User: The target is the FlgD/Vpr Ig-like domain-containing protein from Bacteria, and the binder is a nanobody.
Target sequence: MERTGEYAVRPARHRLYQNSPNPFNEKTTIRFEIPQTGLVSLCIYNVSGQLLRELMHGYRNAGCYRVTWDGRDSLGRSVASGVYFYSLKATGYRETRKMVLLR
Starting nanobody sequence: QVQLQESGGGLVQAGGSLRLSCAASGSISNFAAIGWYRQAPGKQRELVAAIASDGRTYYANSVKGRFTISRDNAANTVYLQMNSLKPEDTAVYYCNVLLYNSDDDLDLYWGQGTQVTVSS

Folding the sequences together gives this model.
């Protein structure tokens, strides 16, 4: 389940929030808002630019979203401590932010 | 805007010690994390040691007990004390600082790197 709560108001714009907690040692939550229905992806990359995990991919309604990352790659293996990037892509919108995993 | 300058690298025999320094051009008191990464030829850059904003320190398993990260707030400087050096520690070492900005995002800063070579 990738959502919490109900949408009361459609967001006016795209927004990608800083993950919380940060730094994190086990799990972190990434929040974002999309103002229109369309194709959305949320991906995790390491400092070398390698894709580690696709947390969300697919058609999504306009709304507010919360997605948790447990510090594991697409094969379920724990990634090393360090800096990671999370990137939100939607129609006409792309934003990347940084997060810090310290075990 | 912060600039980071590493120093203290060099050639050392196995079992020796080096102390790396990283001087910041401005205050880094609002950091989320400060750390040292290293990159050996043909390998990816890896975290070696870090200090989190809450003061806790973190070390890669390969350096625990041999390396110590510290900082001097008054001098805006971060250190990596490297003892009992092994040839496997040969790499370029990079200072890294993440600072919170006004948009609640993180600004990522890297130094230029300093070479550490450990001969057997």
């Amino acid at each position: 389940m990738e959502r919490t709560g109900e949408y009361a108001v459609r967001p006016a714009r795209h927004r990608l929030y800083q993950n919380s907690p940060n730094p994190f040692n086990e799990k972190t939550t990434i929040r974002f808002e999309i103002p229109q229905t369309g194709l959305v992806s949320l991906c995790i990359y390491n400092v070398s630019g390698q894709l580690l995990r696709e947390l969300m991919h697919g058609y999504r309604n306009a709304g507010c979203y919360r997605v948790t990352w447990d510090g594991r790659d697409s094969l379920g293996r724990s990634v090393a401590s360090g800096v990671y990037f999370y990137s939100l892509k939607a129609t006409g919108y792309r934003e990347t932010r940084k997060m810090v995993l310290l075990r | 805007q912060v600039q980071l300058q590493e120093s203290g690298g060099g050639l050392v025999q196995a079992g020796g010690s080096l102390r790396l320094s990283c001087a910041a051009s401005g205050s880094i008191s609002n950091f989320a994390a400060i750390g040292w990464y290293r990159q050996a030829p043909g390998k990816q850059r890896e975290l070696v040691a870090a200090i989190a904003s809450d003061g806790r320190t973190y070390y890669a398993n390969s350096v625990k007990g041999r390396f110590t990260i510290s900082r001097d707030n008054a001098a805006n400087t971060v250190y990596l004390q490297m003892n009992s050096l092994k040839p496997e520690d040969t790499a370029v070492y990079y200072c890294n600082v993440l600072l919170y900005n006004s948009d609640d995002d993180l600004d990522l800063y890297w130094g230029q790197g300093t070479q550490v070579t450990v001969s057997s």
Every effect we discuss is computed, not measured: it rests on how a structure prediction model scores the modelled interface. The first trial makes two swaps in the nanobody, Tyr58Thr and Tyr100Arg. How does the result compare with the start?

Advisor: It is a better predicted binder, so both swaps carry forward into the working design. Residues are numbered straight along each chain. Position 58 is in CDR2, where Tyr58 packs against the target's Leu102 and Arg103. Thr58 still packs on Leu102, and its side chain now hydrogen-bonds to the backbone of Arg103. In CDR3, Arg100 keeps the hydrogen bond that Tyr100's side chain makes to the backbone of the target's Asn22. A small side chain that can both pack and hydrogen-bond plausibly suits this edge, but the trial doesn't separate the two swaps.

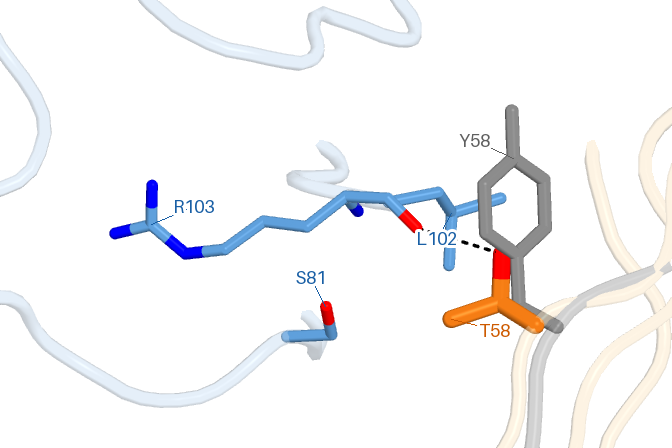
Tyr58Thr in close-up, with the old side chain in gray, the new one in orange and the target's Ser81, Leu102 and Arg103 in blue. These views use one predicted model apiece and draw its polar contacts as dashes; only those that persist from model to model count as bonds in the text.

User: Next, the working design takes Ala32Tyr in CDR1 and Leu106Ile in CDR3. What happens?

Advisor: The predicted effect is strongly negative, and neither swap is kept. Ala32 only grazes the target's Pro23, while Tyr32 packs on Asn22. Ile106 keeps Leu106's backbone hydrogen bond to the target's Lys98 and its packing there, and adds contact with Gln18. The losses are elsewhere: Arg100 gives up its hydrogen bond to Asn22, and Asp103 its backbone hydrogen bond to the target's Arg97. Perhaps the large Tyr32 disturbs its surroundings, though the pair can't be untangled.

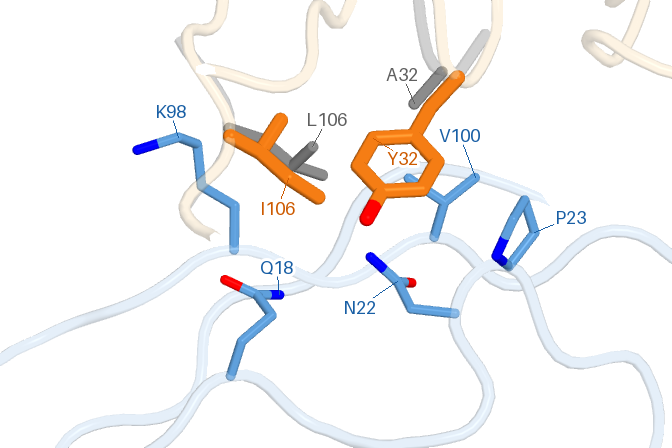
Ala32Tyr and Leu106Ile, shown with the target's Gln18, Asn22, Pro23, Lys98 and Val100.

User: The working design still has Ala32 and Leu106, then. Now Ala33Ile in CDR1 is paired with Leu108Met in CDR3. Better or poorer?

Advisor: The pair is predicted to be advantageous, and both swaps join the working design. Ala33 scarcely reaches the target's Val100 and Leu102, whereas Ile33 packs on both. Met108 packs on the target's Phe85 and Lys98, just as Leu108 does. The likely gain is a larger hydrophobic side chain facing hydrophobic residues at position 33, but Met108 may contribute too.

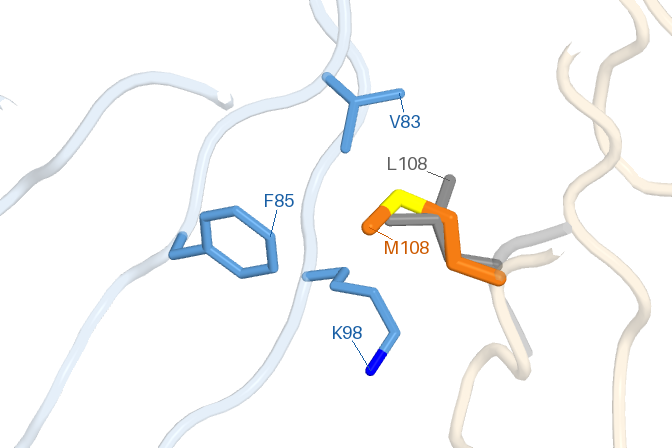
Leu108Met beside the target's Val83, Phe85 and Lys98.

User: The same two positions change again: Ile33Met and Met108Gln. How does this variant fare?

Advisor: It is a much poorer predicted binder, so Ile33 and Met108 stay. Met33 still packs on the target's Val100 but no longer on Leu102. Gln108 holds on to Lys98 and loses Phe85. A polar side chain is probably a poor partner for Phe85's aromatic ring, although the change at 33 may also count.

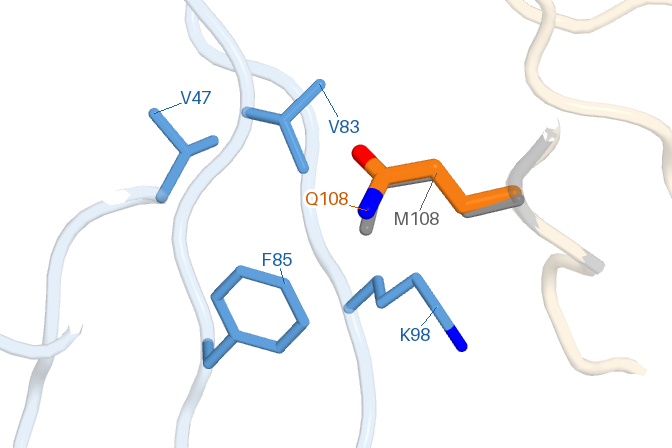
Met108Gln near the target's Val47, Val83, Phe85 and Lys98.

User: The next trial puts a positive charge at two places, with Ala50Arg in CDR2 and Leu106Lys in CDR3. What is the prediction?

Advisor: Predicted to be severely damaging, and the working design is unchanged. Ala50 has no steady contact with the target, but Leu106 packs on Lys98 and hydrogen-bonds to it through its backbone. The model can't place either new side chain reliably, so there are no new contacts to interpret. One reasonable inference is that a charged Lys106 can't replace the hydrophobic packing of Leu106.

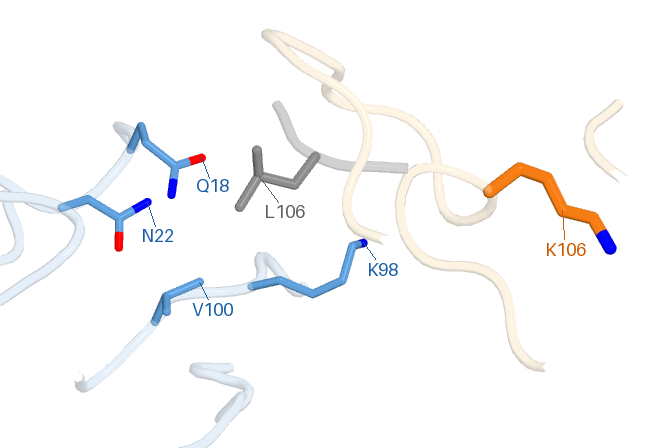
Leu106Lys laid onto the earlier design's pose, with the target's Gln18, Asn22, Lys98 and Val100.

User: Two CDR3 swaps follow, Arg100His and Asp105Phe. Where does that leave the design?

Advisor: Roughly level: the pair is predicted to be tolerated, but it brings no gain and isn't carried forward. By now Arg100 has no steady contact with the target, and His100 has none either. Asp105 packs on the target's Arg97 and forms a salt bridge with it. Phe105 gives up the salt bridge yet still packs on Arg97, and that remaining contact may be enough to offset the lost charge pairing.

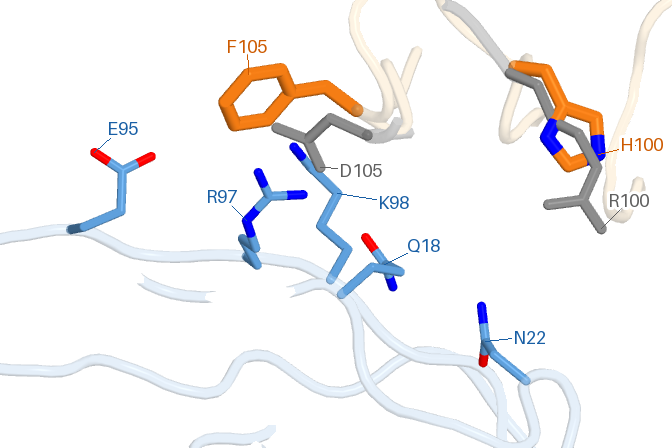
Arg100His and Asp105Phe, with the target's Gln18, Asn22, Glu95, Arg97 and Lys98.

User: Position 105 is changed again, this time to glycine: Asp105Gly, alongside Leu106Val. Does the design hold up?

Advisor: No, it is expected to be a far weaker binder, and Asp105 and Leu106 remain. Gly105 only brushes the target's Gln18 and Arg97, so both the packing and the salt bridge are gone. Val106 keeps its backbone hydrogen bond to Lys98 and its packing there. Away from the swaps, the nanobody's Trp110 loses its packing on the target's Val47. With no side chain, glycine has little to offer Arg97, which may explain part of the drop.

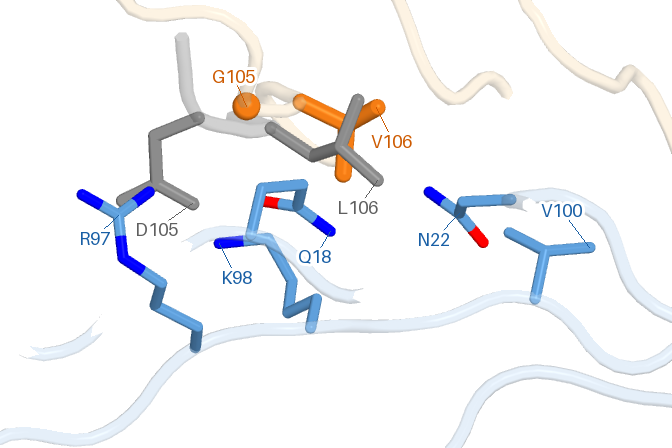
Asp105Gly and Leu106Val against the target's Gln18, Asn22, Arg97, Lys98 and Val100.

User: What about Leu98Tyr together with Leu106Glu, both in CDR3?

Advisor: This is a much poorer predicted binder, and neither swap is adopted. Leu98 packs on the target's Val83, and Leu106 sits on Lys98. Neither replacement is placed with confidence, so the new contacts can't be read. Both swaps put a more polar side chain where a hydrophobic one packs, which is a plausible source of trouble.

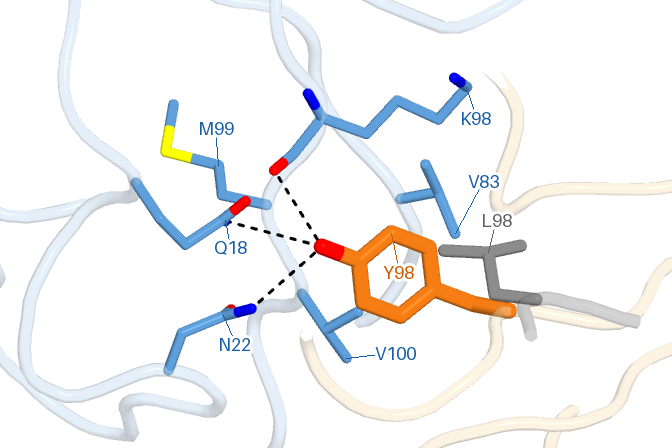
Leu98Tyr near the target's Gln18, Asn22, Val83, Lys98, Met99 and Val100.

User: Glu106 gets another trial with a different partner: Asp105Gln and Leu106Glu. What is the outcome?

Advisor: Again the predicted effect is strongly negative, and the working design stands. The positions of Gln105 and Glu106 are both uncertain in the model. Gln105 is neutral, so it can't form the salt bridge that Asp105 makes with the target's Arg97. Glu106 could in principle attract Lys98, but any such attraction evidently doesn't rescue the pair.

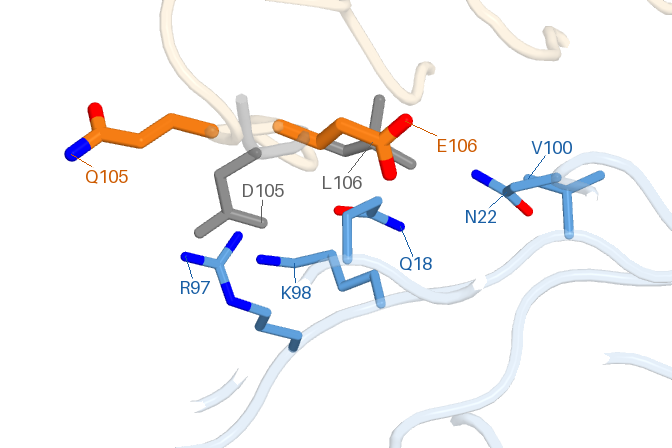
Asp105Gln and Leu106Glu, with the target's Gln18, Asn22, Arg97, Lys98 and Val100.

User: Now Ala52Gly in CDR2 is combined with Met108Leu, which restores the starting residue at 108. How does it compare?

Advisor: It is predicted to be heavily damaging, so Ala52 and Met108 are retained. Leu108 packs on the target's Phe85 and Lys98 exactly as Met108 does, and Gly52 grazes Leu102 much as Ala52 does. The one recorded loss is Ile33's packing on Leu102. That seems too little to explain so large a drop, and the contacts don't show which swap is responsible.

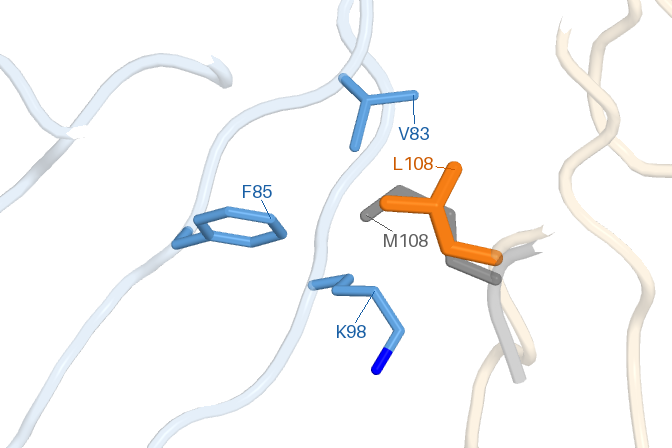
Met108Leu beside the target's Val83, Phe85 and Lys98.

User: Two neighbouring acidic residues in CDR3 change next: Asp103Ile and Asp104Glu. What does the model predict?

Advisor: A far weaker binder, so both aspartates stay. Asp103 only skims the target's Arg97, and Ile103 has no steady contact at all. Asp104 makes a backbone hydrogen bond to Arg97. Glu104 loses it and merely touches Gln18 and Arg97. Losing a negative charge at 103, close to a positive Arg97, may also hurt.

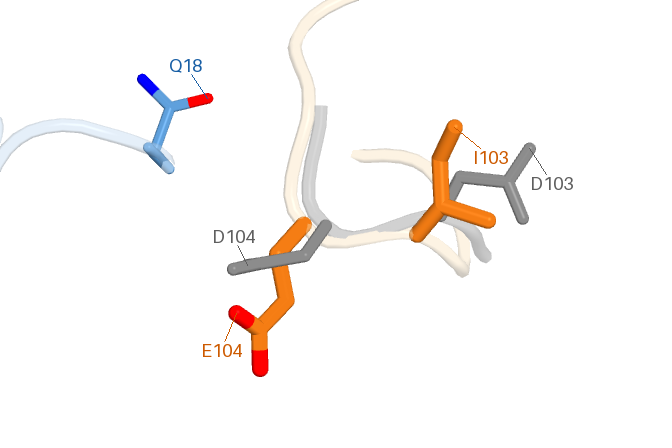
Asp103Ile and Asp104Glu, shown with the target's Gln18.

User: The next pair is Ala32Leu in CDR1 and Arg100Tyr in CDR3, the second returning to the starting residue. Does this move the design?

Advisor: Yes, it is a better predicted binder, and both swaps are carried forward. Ala32 has no steady contact in the working design, while Leu32 packs on the target's Pro23 and Val100. Tyr100 only lightly touches Asn22, where Arg100 had no steady contact. Leu32's hydrophobic packing is the more visible change and a likely contributor, but the two swaps were not tried apart.

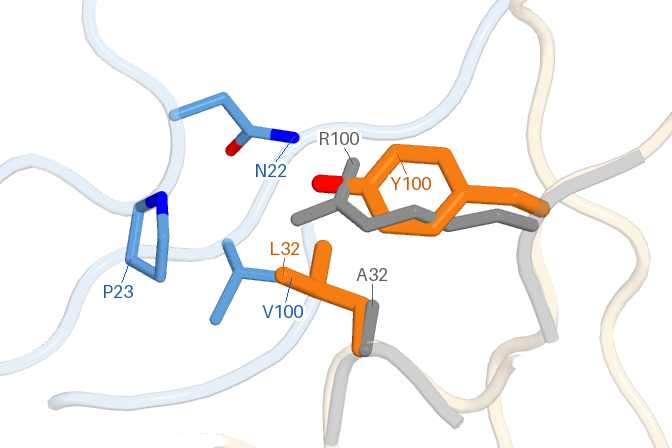
Ala32Leu and Arg100Tyr, with the target's Asn22, Pro23 and Val100.

User: Starting from that design, the trial is Leu32Pro with Asp105Asn. What follows?

Advisor: The pair is predicted to be very damaging, and Leu32 and Asp105 stay. Pro32 loses the packing on the target's Pro23 and Val100. Asn105 still packs on Arg97 but, being uncharged, can't keep the salt bridge. Asp105 also lies near the target's Glu95, a like charge, yet removing that possible repulsion brings no visible benefit here.

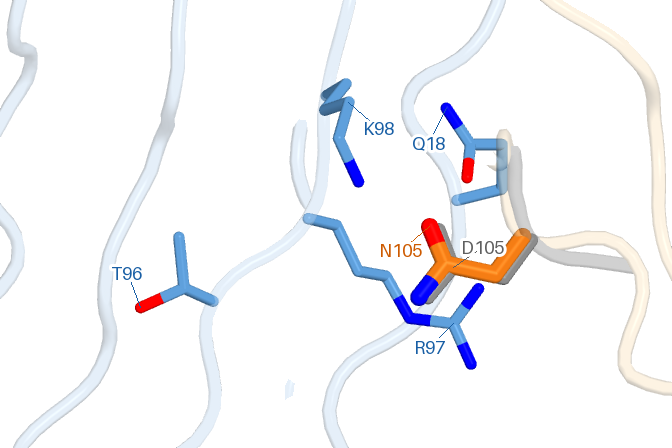
Asp105Asn near the target's Gln18, Thr96, Arg97 and Lys98.

User: Here is a pair of closer substitutions, Leu98Met and Asp105Glu. Are they any better?

Advisor: They make a poorer predicted binder, by a clear but not extreme margin, and are not kept. Met98 widens its packing from the target's Val83 to Lys98 and Val100 as well. Tyr100 gains packing on Gln18 and a hydrogen bond to Asn22. Against that, Glu105 only brushes Gln18, Thr96 and Arg97, without the salt bridge, and Leu32 loses Val100. Having the same charge doesn't seem to be enough at 105; the longer side chain may fit less well.

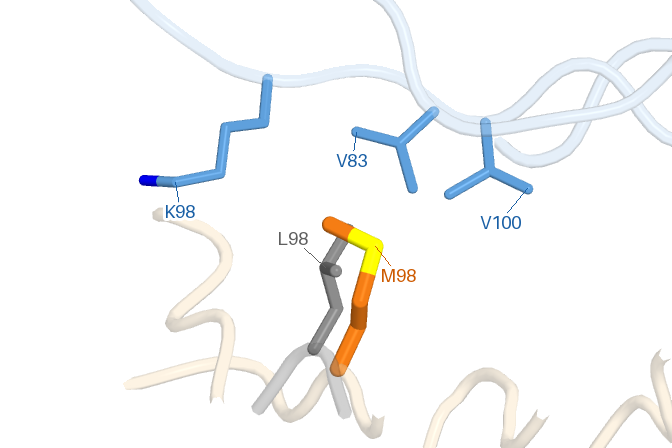
Leu98Met with the target's Val83, Lys98 and Val100.

User: Next come Ala52Tyr in CDR2 and Leu98Ile in CDR3. What is the verdict?

Advisor: It is expected to be a much weaker binder, and the working design is left as it was. Tyr52 gains packing on the target's Leu102, and Ile98 keeps Leu98's contact with Val83. However, Ile33 loses Val100 and Thr58 loses Leu102. The bulky Tyr52 may be displacing its neighbours, though Ile98 could share the blame.

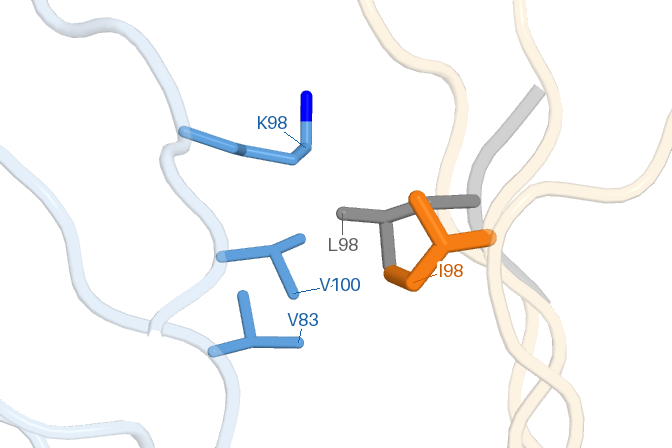
Leu98Ile beside the target's Val83, Lys98 and Val100.

User: And Thr58Leu in CDR2 with Asp103Asn in CDR3?

Advisor: The predicted effect is strongly negative, so Thr58 and Asp103 remain. Leu58 packs on the target's Leu102 as Thr58 does, and Asn103 still just grazes Arg97. The listed contacts therefore leave the drop largely unexplained. Losing Asp103's negative charge near Arg97 could play a part.

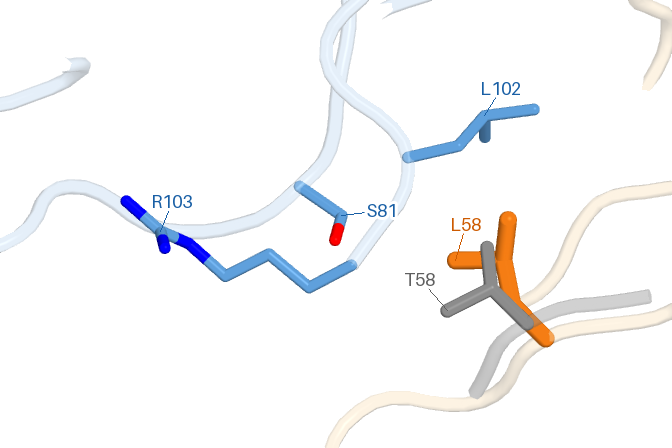
Thr58Leu near the target's Ser81, Leu102 and Arg103.

User: That was the last trial. Which design comes out on top?

Advisor: The design from the Ala32Leu and Arg100Tyr trial, which is a far better predicted binder than the start. It differs from the start by Ala32Leu, Ala33Ile, Tyr58Thr and Leu108Met; position 100 is back to Tyr.
Final nanobody sequence: QVQLQESGGGLVQAGGSLRLSCAASGSISNFLIIGWYRQAPGKQRELVAAIASDGRTTYANSVKGRFTISRDNAANTVYLQMNSLKPEDTAVYYCNVLLYNSDDDLDMYWGQGTQVTVSS

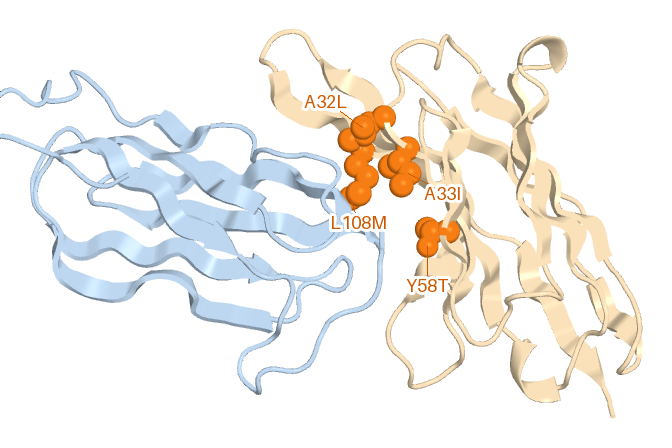
The whole final complex, with the target in pale blue, the nanobody in pale orange and the side chains that differ from the start as orange spheres.

User: So what does this target want from a binder?

Advisor: The predictions favor hydrophobic side chains over its hydrophobic patch, plus acidic residues facing Arg97. In CDR1, Leu32 and Ile33 cover Pro23, Val100 and Leu102; the trials with Tyr or Pro at 32, or Met at 33, fare worse. In CDR3, Leu98 meets Val83, Leu106 meets Lys98, and Met108 meets Phe85 and Lys98. Avoid charge at 106 and polar Gln at 108. Even conservative changes at these three positions appear in losing pairs, so they are best left alone, though the partner swaps keep the blame uncertain.

For Arg97, keep Asp103, Asp104 and Asp105. At 105, Gly, Asn, Gln and Glu all sit in poorer pairs, while Phe is tolerated alongside His100. In CDR2, small residues look safest: Thr58 against Leu102, and Ala52 unchanged. Position 100 seems permissive, since Arg, His and Tyr all appear in designs that hold their level or improve. The framework also contributes, with Tyr37 and Trp110 packing on Val47 and Leu47 on Ser81 and Gly82, but none of those residues was varied, so their importance remains untested.